Substitutions in an antibody against a Lachnospiraceae MPN domain protein

The target was an MPN domain-containing protein from Lachnospiraceae: MAKKQLQSVVELEQNRISIIRTIAVREKSYWNKAKCFCCPEDAAEFAKPLFESADKEYLVVCCLDGKSQPVSMEVVAVGMVNQCLVGMREVFKNAILSNAVSIIVFHNHPSGDSHPSSSDLEISKKLRQAGILIGIEVLDHIVLGDDEFHSIANILNWDSWKENNVII

The starting antibody Fv, numbered sequentially along each chain, was: VH: EVQLQQSGAELVRPGSSVKISCKGSGYTFTSYFMNWVKQRPGQGLEWIGQIFPSLDITNYNGKFKGKATLTADKSSSTAYMQLSSLTSEDSAVYFCASVSELYFTIENFWGQGTSVTVSS VL: DIVLTQSPASLTVSLGQRATISCRASESVGRYGKSIIHWYQQKPGQPPKLLIYRNSNLKSGIPARFSGSGSRTDFTLTINPVEADDVATYYCQQYPGGTVTFGGGTKLEIK

A model of the two together, with the target as the first chain:
């Protein structure tokens, strides 16, 4: 009697789903000297202070409005940044919630050498494809080192790379 | 001191091919795009394309696709441009140029130019 | 492709005067949605030399009498005052991630 009812009640509770509402909570703020980004150099200058004391790799997503002005940022990954650890859901979550028109993705190399790895290039290709599919453009993927950077979008020539639409 | 040293002048026949070189020194060759620019006598500058040596990634002006082929040898820090099916329209001075964004400024280095003359 | 139209094609000024060179882009393009212009000086028998990068930034070692301005599709190189050493052809160049375009050039001469 009581034992079967308790098991039935537990099974009934396990068969429910939550009705949820999501909200964005401001954790802290970052000084924005730039009005908008016109080129990779603008974005790299904006992001440089984020990584000045970094002893690990960080992946940061910056959300932009229709005037290419930064409106929010999120640290998406800490430690070894590679395609197995960086999920497209994690990258685009804040962008969707912030109604971003576009994003720029940053990461650093603690070594100070901003030269992209093959893993960095694979992450960039996935980011580009996901942005096209979701409708939130990824303007760039910028690797920061010690007073240097590389724009992977420039290296991969995203302005002329029409195959991204075909591959999807 | 950064230097881009190009190969010497070429006199070639119509329908043939030519390969010119650009050797970079005094900087990290693999970290920058190498650009190629055409200038016919008394005329303006025309971008041919670029190569990113470490990744062997090339971008071409559509006008020069099929005409120009860009390669690089990382071990010798040398970029190459091959021009095929030469005509008199290909007679020009060709420059290599390296552009860097690695120091939050633009560093811009040009070779001395290589004269290519196509004549019968 | 972007077309960069320079005007005038040729310009003659007196020493000490102001020279103004225009560059107009056919459209504002690039993944950032904006046109960025570099300015070059070329003397006969020499490769081009960068004067102004990203519209208005003076390259290190270039005299302050050179300046750049403009936005969107209309850009200007100003030389003030013009000196004898400034006799050259001047080119604007678009800064894209894919296709690089030069203007047709403006030849500066001194009376």
């Amino acid at each position: 009697m009581a034992k079967k009812q308790l098991q039935s009640v537990v099974e009934l509770e396990q068969n429910r789903i939550s009705i949820i509402r999501t909200i964005a909570v401001r954790e802290k703020s970052y000084w924005n000297k730039a009005k908008c980004f016109c080129c990779p150099e603008d974005a790299a200058e904006f992001a440089k202070p984020l990584f000045e004391s970094a002893d690990k790799e960080y992946l940061v997503v910056c959300c932009l409005d229709g005037k290419s002005q930064p409106v929010s940022m999120e640290v998406v990954a800490v430690g070894m940044v590679n395609q197995c650890l960086v999920g497209m859901r994690e990258v685009f979550k804040n962008a969707i919630l912030s109604n971003a028109v576009s994003i720029i993705v940053f990461h650093n190399h603690p070594s100070g050498d901003s030269h992209p790895s093959s893993s960095d290039l694979e992450i960039s290709k996935k980011l580009r494809q996901a942005g096209i599919l979701i409708g939130i453009e990824v303007l760039d993927h910028i690797v920061l080192g010690d007073d240097e950077f590389h724009s992977i979008a420039n290296i991969l020539n995203w302005d002329s790379w029409k195959e991204n639409n075909v591959i999807i | 001191e950064v230097q881009l040293q190009q190969s010497g002048a070429e006199l070639v026949r119509p329908g043939s091919s030519v390969k010119i070189s650009c050797k970079g020194s005094g900087y990290t060759f693999t970290s920058y795009f190498m650009n190629w620019v055409k200038q016919r006598p008394g005329q303006g500058l025309e971008w041919i394309g670029q190569i990113f040596p470490s990744l062997d990634i090339t971008n071409y002006n559509g006008k020069f696709k099929g005409k120009a082929t860009l390669t690089a040898d990382k071990s010798s820090s040398t970029a190459y441009m091959q021009l095929s099916s030469l005509t008199s329209e290909d007679s020009a001075v060709y420059f290599c140029a390296s552009v860097s964004e690695l120091y939050f400024t633009i560093e811009n280095f040009w070779g001395q130019g290589t004269s290519v003359t196509v004549s019968s | 492709d972007i077309v960069l139209t320079q005007s005038p094609a040729s310009l003659t000024v007196s020493l000490g005067q102001r020279a103004t060179i225009s560059c107009r882009a056919s459209e504002s393009v690039g993944r950032y949605g904006k046109s960025i212009i570099h300015w070059y000086q070329q003397k006969p028998g020499q490769p081009p030399k960068l004067l102004i990068y990203r519209n208005s930034n003076l390259k290190s070692g270039i005299p302050a009498r050179f300046s750049g301005s403009g936005s969107r599709t209309d850009f200007t190189l100003t030389i003030n005052p013009v000196e004898a050493d400034d006799v050259a052809t001047y080119y604007c160049q678009q800064y894209p991630g894919g296709t690089v375009t030069f203007g047709g050039g403006t030849k500066l001469e001194i009376k």

All structures and binding effects here were inferred by computation rather than observed.

Engineered into the starting sequence, VH Ser31 to Glu and VH Leu102 to Asp were predicted to loosen binding greatly. VH Ser31, in CDR-H1, had made a backbone hydrogen bond to the target's His150, while VH Leu102, in CDR-H3, had grazed its Asp147, Glu148 and Phe149. The mutant had no reliable pose. Adding negative charge near that acidic loop may have caused repulsion.

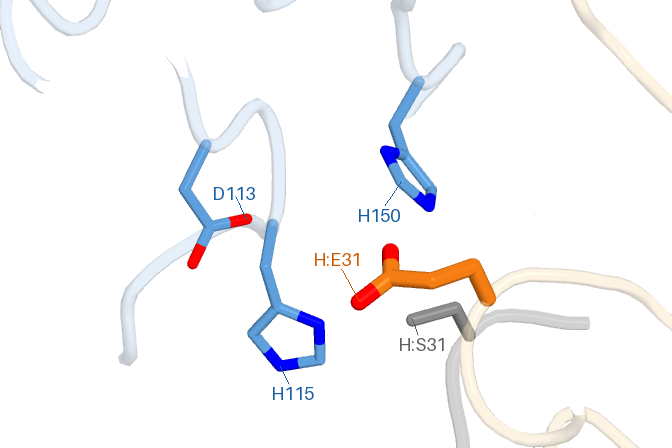
VH Ser31 to Glu near the target's Asp113, His115 and His150, with the old side chain gray, the new one orange and target residues blue. Each close-up shows one of several predicted models, with close polar atoms joined by dashes; the description keeps to bonds found in a majority of the models.

Here was the takeaway for VL Tyr32 to Arg with VL Gly98 to Asp: predicted binding deteriorated sharply. In CDR-L1, VL Tyr32 had nestled against the target's Phe37 to Pro40 stretch and Ile104, hydrogen-bonding to Asp140. The backbone of VL Gly98, in CDR-L3, had bonded to target Asn157. No dependable complex emerged, perhaps because arginine suits that largely nonpolar pocket poorly.

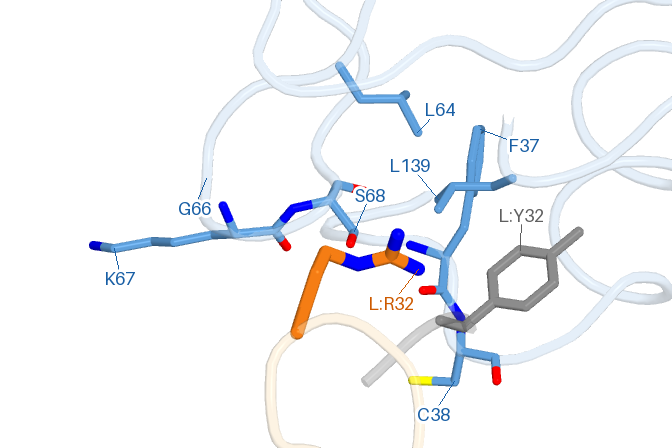
VL Tyr32 to Arg, overlaid on the parent pose near the target's Phe37, Cys38 and Leu139.

The substitutions VL Arg31 to Ser and VL Lys59 to Gln severely compromised predicted affinity. VL Arg31 had formed salt bridges with the target's Asp140 and Asp159, plus hydrogen bonds to Ser151, Asn154 and the Leu139 backbone. VL Lys59, in CDR-L2, had no lasting contact. The mutant could not be placed reliably, probably because serine lacks arginine's reach and charge.

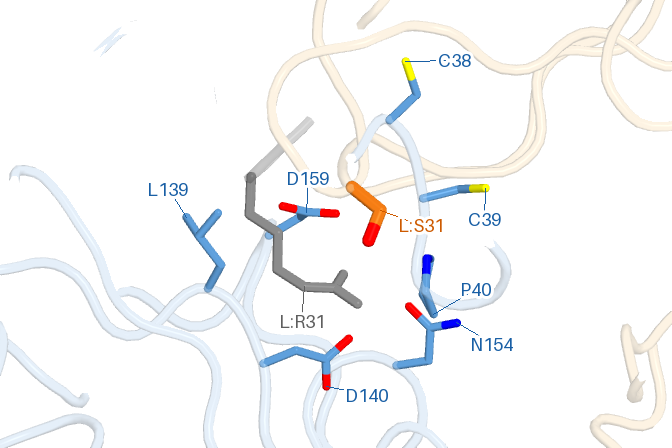
VL Arg31 to Ser, overlaid on the parent pose near the target's Leu139, Asp140 and Asp159.

I'd call VH Ile57 to Met with VL Gly98 to Ala a predicted winner. In CDR-H2, isoleucine had rested on the target's Ile155, whereas methionine only brushed Ile155 and Leu156. VL Ala98 kept the backbone bond to target Asn157 and added packing against Asp159 and Ser160, suggesting room for a methyl group. Elsewhere, VH Tyr32 gained a hydrogen bond to target Glu148, and the VH Phe104 backbone gained one to Glu45. The credit could not be divided, and this mutant became the parent sequence.

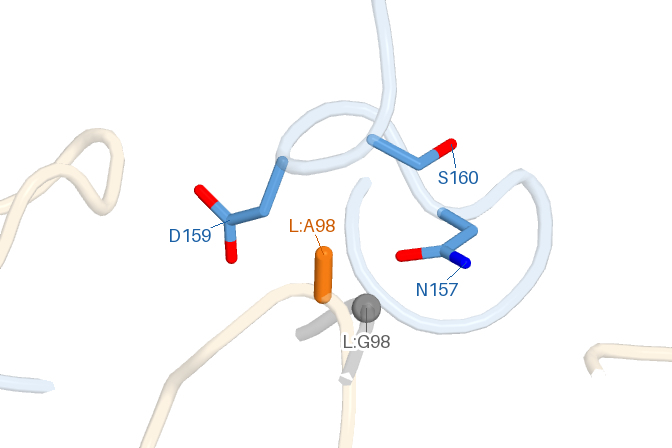
VL Gly98 to Ala beside the target's Asn157, Asp159 and Ser160.

Computationally, the mutant carrying VH Asn59 to Gln and VL Gly30 to Leu bound far less favorably than the parent sequence. VH Asn59 had hydrogen-bonded to the target's Asn157, and VL Gly30 had skimmed Asp159. No convincing pose remained. The longer amide may have overshot its partner, or leucine may have strained CDR-L1.

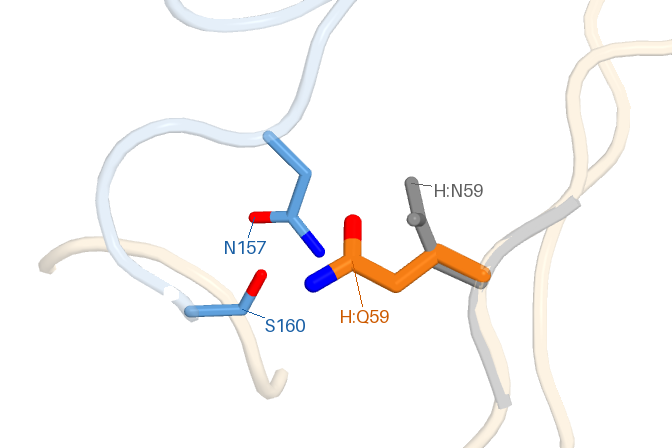
VH Asn59 to Gln, overlaid on the parent pose near the target's Asn157 and Ser160.

Together, VH Ser31 to Tyr, VH Glu101 to Asn, VL Arg31 to Ile and VL Tyr32 to Glu greatly weakened predicted binding. The antibody adopted a different pose. VL Ile31 traded the arginine's salt bridges for packing on target Ile132, and VL Glu32 left the pocket, just reaching Asn164. VH Tyr31 lay against target His150, while VH Asn101 moved from Phe149 to the fringe of Asp159. Losing both CDR-L1 anchors plausibly drove the shift.

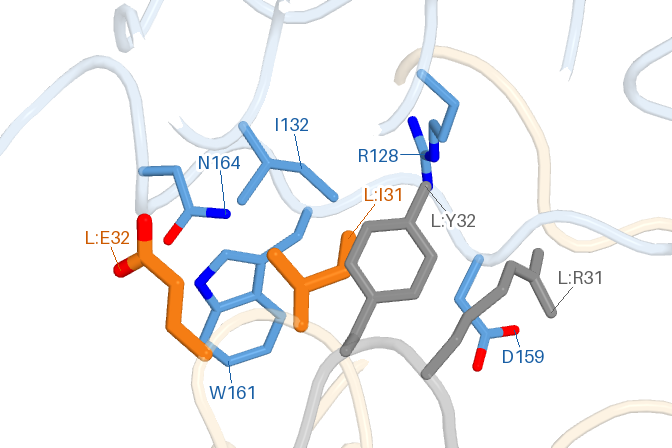
VL Arg31 to Ile and VL Tyr32 to Glu near the target's Ile132, Asp159 and Asn164, with the parent overlaid on the mutant's pose.

Built into the parent sequence, VH Ser31 to His, VH Tyr103 to Val, VL Arg31 to His and VL Tyr32 to Trp loosened modelled binding considerably. VH His31 kept its backbone bond and VL Trp32 still filled the pocket, but VL His31 formed neither salt bridge. VH Tyr103 had lain between the target's helix at Ala44 and Lys48 and its Leu144 to Phe149 segment. Valine covered less of that groove and lost the tyrosine's hydrogen bonds to the backbone of Gly145 and Glu148. The changes at VL 31 and VH 103 seemed the likeliest causes.

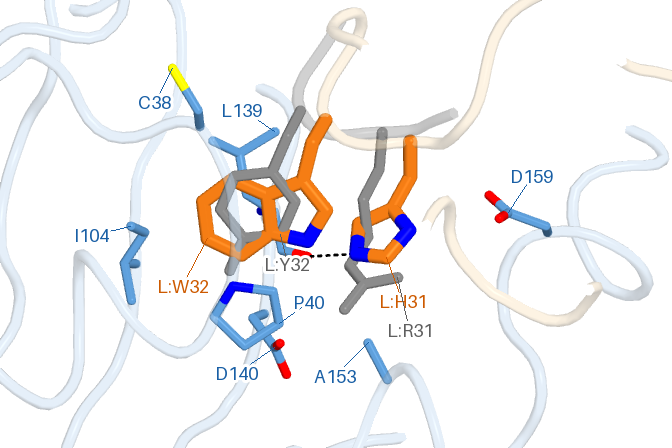
VL Tyr32 to Trp and VL Arg31 to His among the target's Pro40, Leu139, Asp140 and Asp159.

For VH Leu55 to Ile with VL Tyr95 to Leu, the takeaway was a steep fall in predicted binding. VH Leu55 had touched the target's Leu121. VL Tyr95 had covered Cys39, Pro40 and Glu41, hydrogen-bonding to Glu41 and Asn154. The mutant found no trustworthy pose, possibly because leucine offers neither a ring nor a hydroxyl.

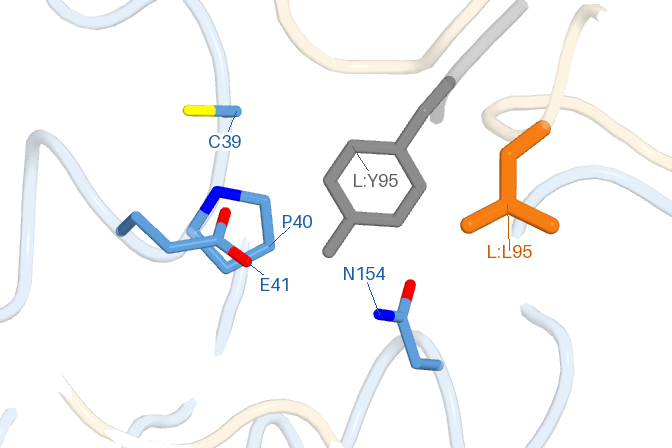
VL Tyr95 to Leu near the target's Cys39, Pro40, Glu41 and Asn154.

The pair VH Phe52 to Tyr and VH Tyr103 to Thr badly compromised computed affinity. VH Tyr52 gained a hydrogen bond to the target's His150 but no longer leaned on His115, and VH Ser54 lost its bond to His115. VH Thr103 hardly reached the groove, where VH Phe104 instead picked up target Ala44, Asp147 and Phe149. That replacement apparently did not make up for the tyrosine.

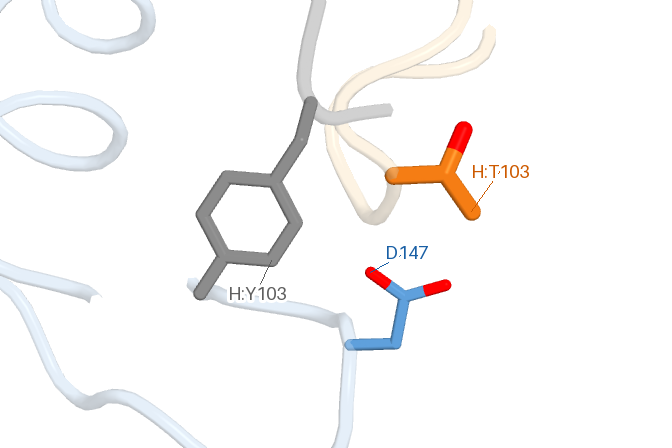
VH Tyr103 to Thr near the target's Asp147, with the parent overlaid on the mutant's pose.

I'd call VH Glu101 to Asn with VH Phe104 to Asn a winner for predicted binding. VH Glu101 had sat near the target's Glu41, an unfavorable pairing of like charges. Asparagine removed that and gained a backbone-to-backbone hydrogen bond with Phe149. VH Asn104 kept the phenylalanine's contacts with target Glu45, although VH Phe52 lost touch with His115. Charge relief was a plausible but unisolated explanation. This mutant became the parent sequence.

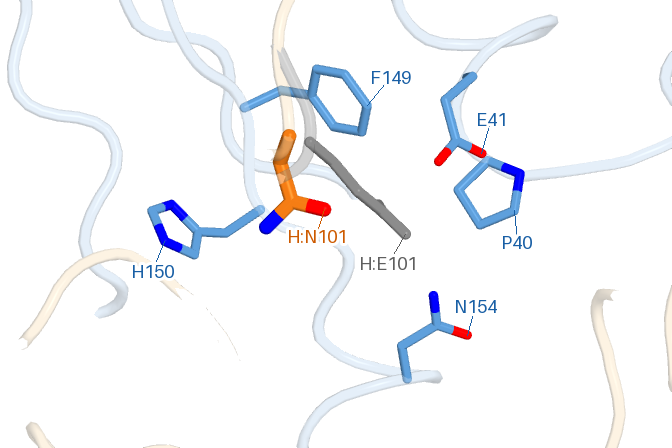
VH Glu101 to Asn near the target's Glu41, Phe149 and His150.

In the calculations, the mutant with VH Tyr32 to Asn, VH Met57 to Val, VH Tyr103 to His and VL Pro96 to Lys bound much less favorably than its parent. VH Tyr103 had filled the groove, while the other three had made smaller contacts with the target's Glu148, Ile155 and Leu156, and Cys39, respectively. No credible pose was found. Histidine may have been too short for the groove, but four simultaneous substitutions obscured the cause.

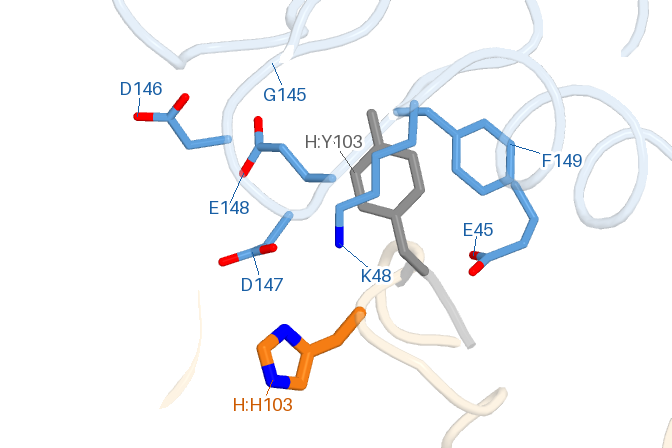
VH Tyr103 to His among the target's Glu45, Lys48 and Gly145 to Phe149.

VH Leu55 to Met with VH Asn104 back to Phe markedly weakened predicted binding. Methionine kept the target's Leu121 and added Ile155. VH Phe104 gave up the backbone bond to target Glu45 and spread into the groove, while VH Tyr103 lost Ala44 and Glu45 and VH Asn101 lost its bond to Phe149. This rearrangement of CDR-H3 probably cost more than the added packing returned.

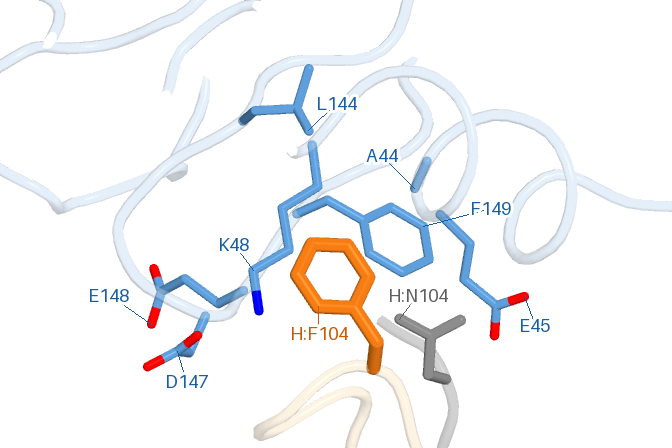
VH Asn104 to Phe near the target's Ala44, Lys48 and Phe149, with the parent overlaid on the mutant's pose.

Introduced together, VH Asn104 to Phe, VL Tyr32 to Trp, VL Ile36 to Val and VL Gly97 to Asp tightened predicted binding. This time VH Phe104 stayed on the target's Glu45, so phenylalanine itself had not necessarily been the problem. VL Trp32 occupied the pocket with a larger ring system but without the bond to target Asp140. VL Val36 kept Cys38 and released Cys39, and VL Asp97 lost the glycine's faint contacts. VH Tyr103 gained a backbone bond to target Asp147 and VL Lys34 bonded to Ser68, while bonds to Ser151 and Asn154 were lost elsewhere. These mixed changes did not clearly explain the gain. The mutant became the parent sequence.

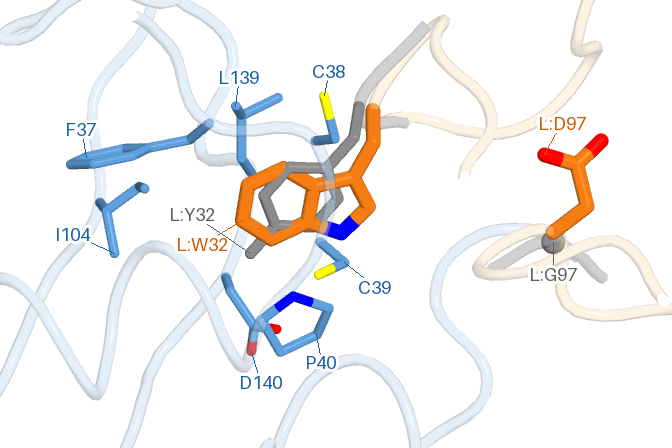
VL Tyr32 to Trp and VL Gly97 to Asp, shown with the target's Phe37 to Pro40, Ile104 and Leu139.

The takeaway for VH Ser31 to Glu, VH Phe33 to Val, VH Leu55 to Phe and VH Leu102 to Ile was that computed binding deteriorated. VH Glu31 lost the bond to the target's His150, and VH Val33 lost the ring's packing on Asn154 and Ile155. VH Phe55 swapped target Leu121 for His115, Pro116, His150 and Ile155, while VH Ile102 took over the Phe149 backbone bond from VH Asn101. The new contacts seemingly fell short of replacing the old.

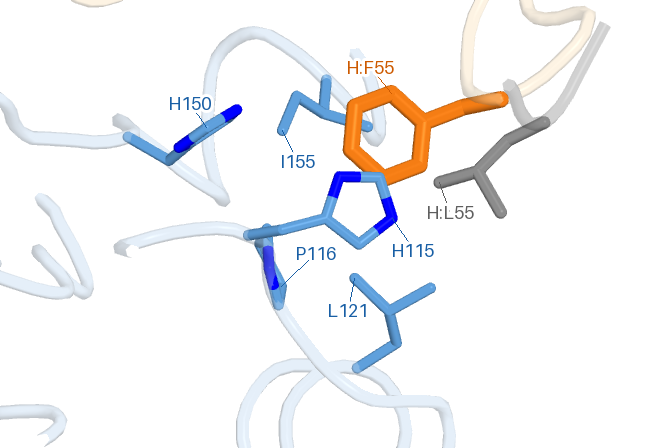
VH Leu55 to Phe among the target's His115, Pro116, Leu121, His150 and Ile155.

The substitutions VH Phe52 to Tyr, VH Leu55 to Ile, VH Met57 to Ile and VL Trp32 to Glu heavily compromised predicted affinity. The three VH residues had contacted the target's His150, Ile155, Leu121 and Leu156, and the mutant had no reliable pose. Glutamate at VL 32 was a strong suspect, since it would put negative charge in a nonpolar pocket beside target Asp140.

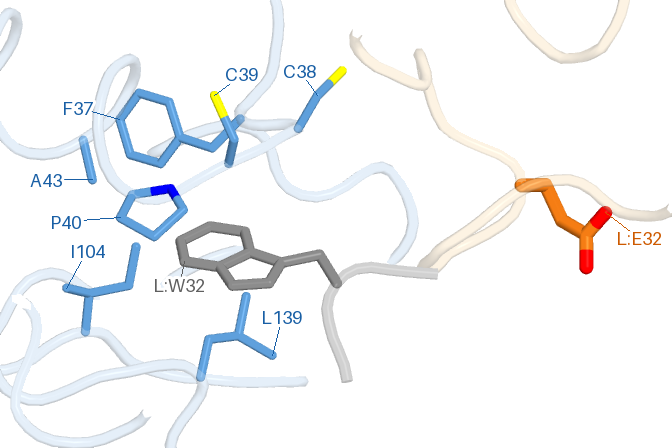
VL Trp32 to Glu, overlaid on the parent pose near the target's Phe37, Pro40, Ile104 and Leu139.

I'd call VL Lys34 to Arg with VL Tyr95 to Asp a heavy loser for predicted binding. VL Arg34 stayed on the target's Cys38 and exchanged the bond to Ser68 for one to the Lys67 backbone. VL Asp95 lost all of the tyrosine's steady contacts, likely because it was short and shared the charge of target Glu41. VL Asp97 also ended up near the like-charged target Asp159.

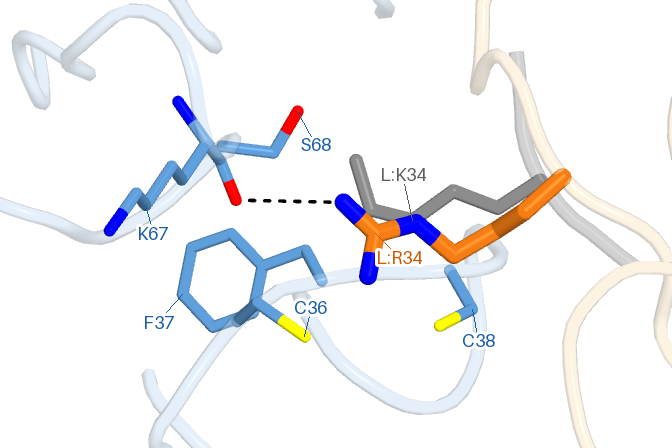
VL Lys34 to Arg beside the target's Cys36, Cys38, Lys67 and Ser68.

Computationally, the mutant carrying VH Asn59 to His and VL Arg31 to Phe bound far less favorably than the parent sequence. It replaced both the amide bonded to the target's Asn157 and the charge bridging Asp140 and Asp159, and no dependable pose survived. Phenylalanine presumably could not satisfy those two carboxylates.

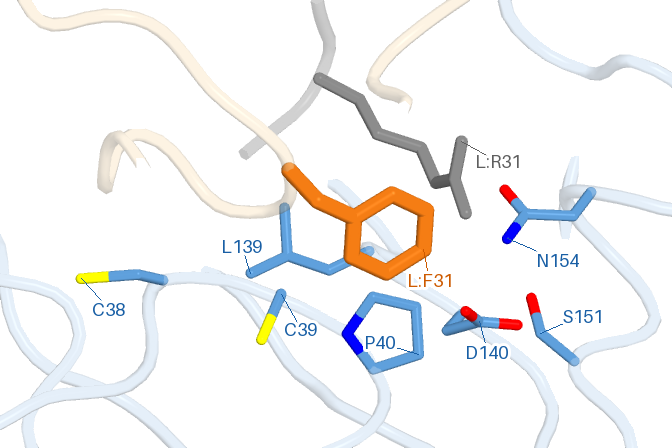
VL Arg31 to Phe, overlaid on the parent pose near the target's Leu139, Asp140 and Asn154.

The best design carried VH Met57 and Asn101 with VL Trp32, Val36, Asp97 and Ala98. It had a confidently modelled interface and was predicted to bind far better than the start.

Its sequence was: VH: EVQLQQSGAELVRPGSSVKISCKGSGYTFTSYFMNWVKQRPGQGLEWIGQIFPSLDMTNYNGKFKGKATLTADKSSSTAYMQLSSLTSEDSAVYFCASVSNLYFTIENFWGQGTSVTVSS VL: DIVLTQSPASLTVSLGQRATISCRASESVGRWGKSVIHWYQQKPGQPPKLLIYRNSNLKSGIPARFSGSGSRTDFTLTINPVEADDVATYYCQQYPDATVTFGGGTKLEIK

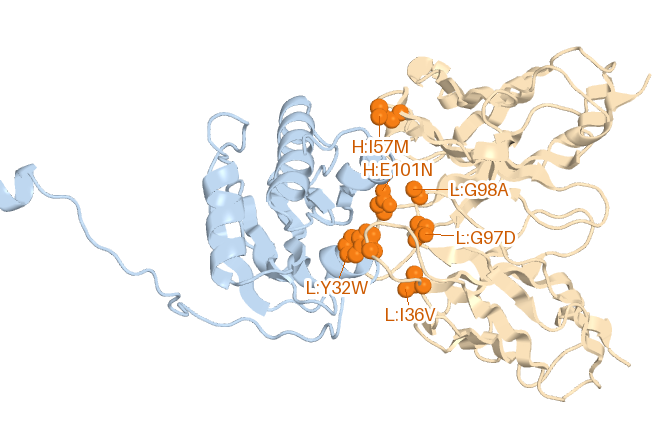
The final complex, with the target pale blue, the antibody pale orange and side chains that differ from the start as orange spheres.

Since substitutions always came in groups, the lessons for individual positions remain inferences. The predictions favored arginine at VL 31 for the target's Asp140 and Asp159, and a large aromatic at VL 32 for the pocket around Phe37, Pro40 and Ile104. They favored tyrosine at VL 95 against target Glu41 and at VH 103 in the groove beside Phe149. Support came from a neutral amide at VH 101, asparagine at VH 59, alanine at VL 98, and nonpolar side chains at VH 33, 52, 55 and 57 around the target's Leu121, His150, Ile155 and Leu156. VH 104 accepted either phenylalanine or asparagine, with a backbone bond to target Glu45 in each improved design.

The predictions argued against shrinking the aromatic anchors, replacing VL Arg31, putting charge in the VL 32 pocket, or pointing acidic side chains at the target's Glu41 or its loop around Asp147.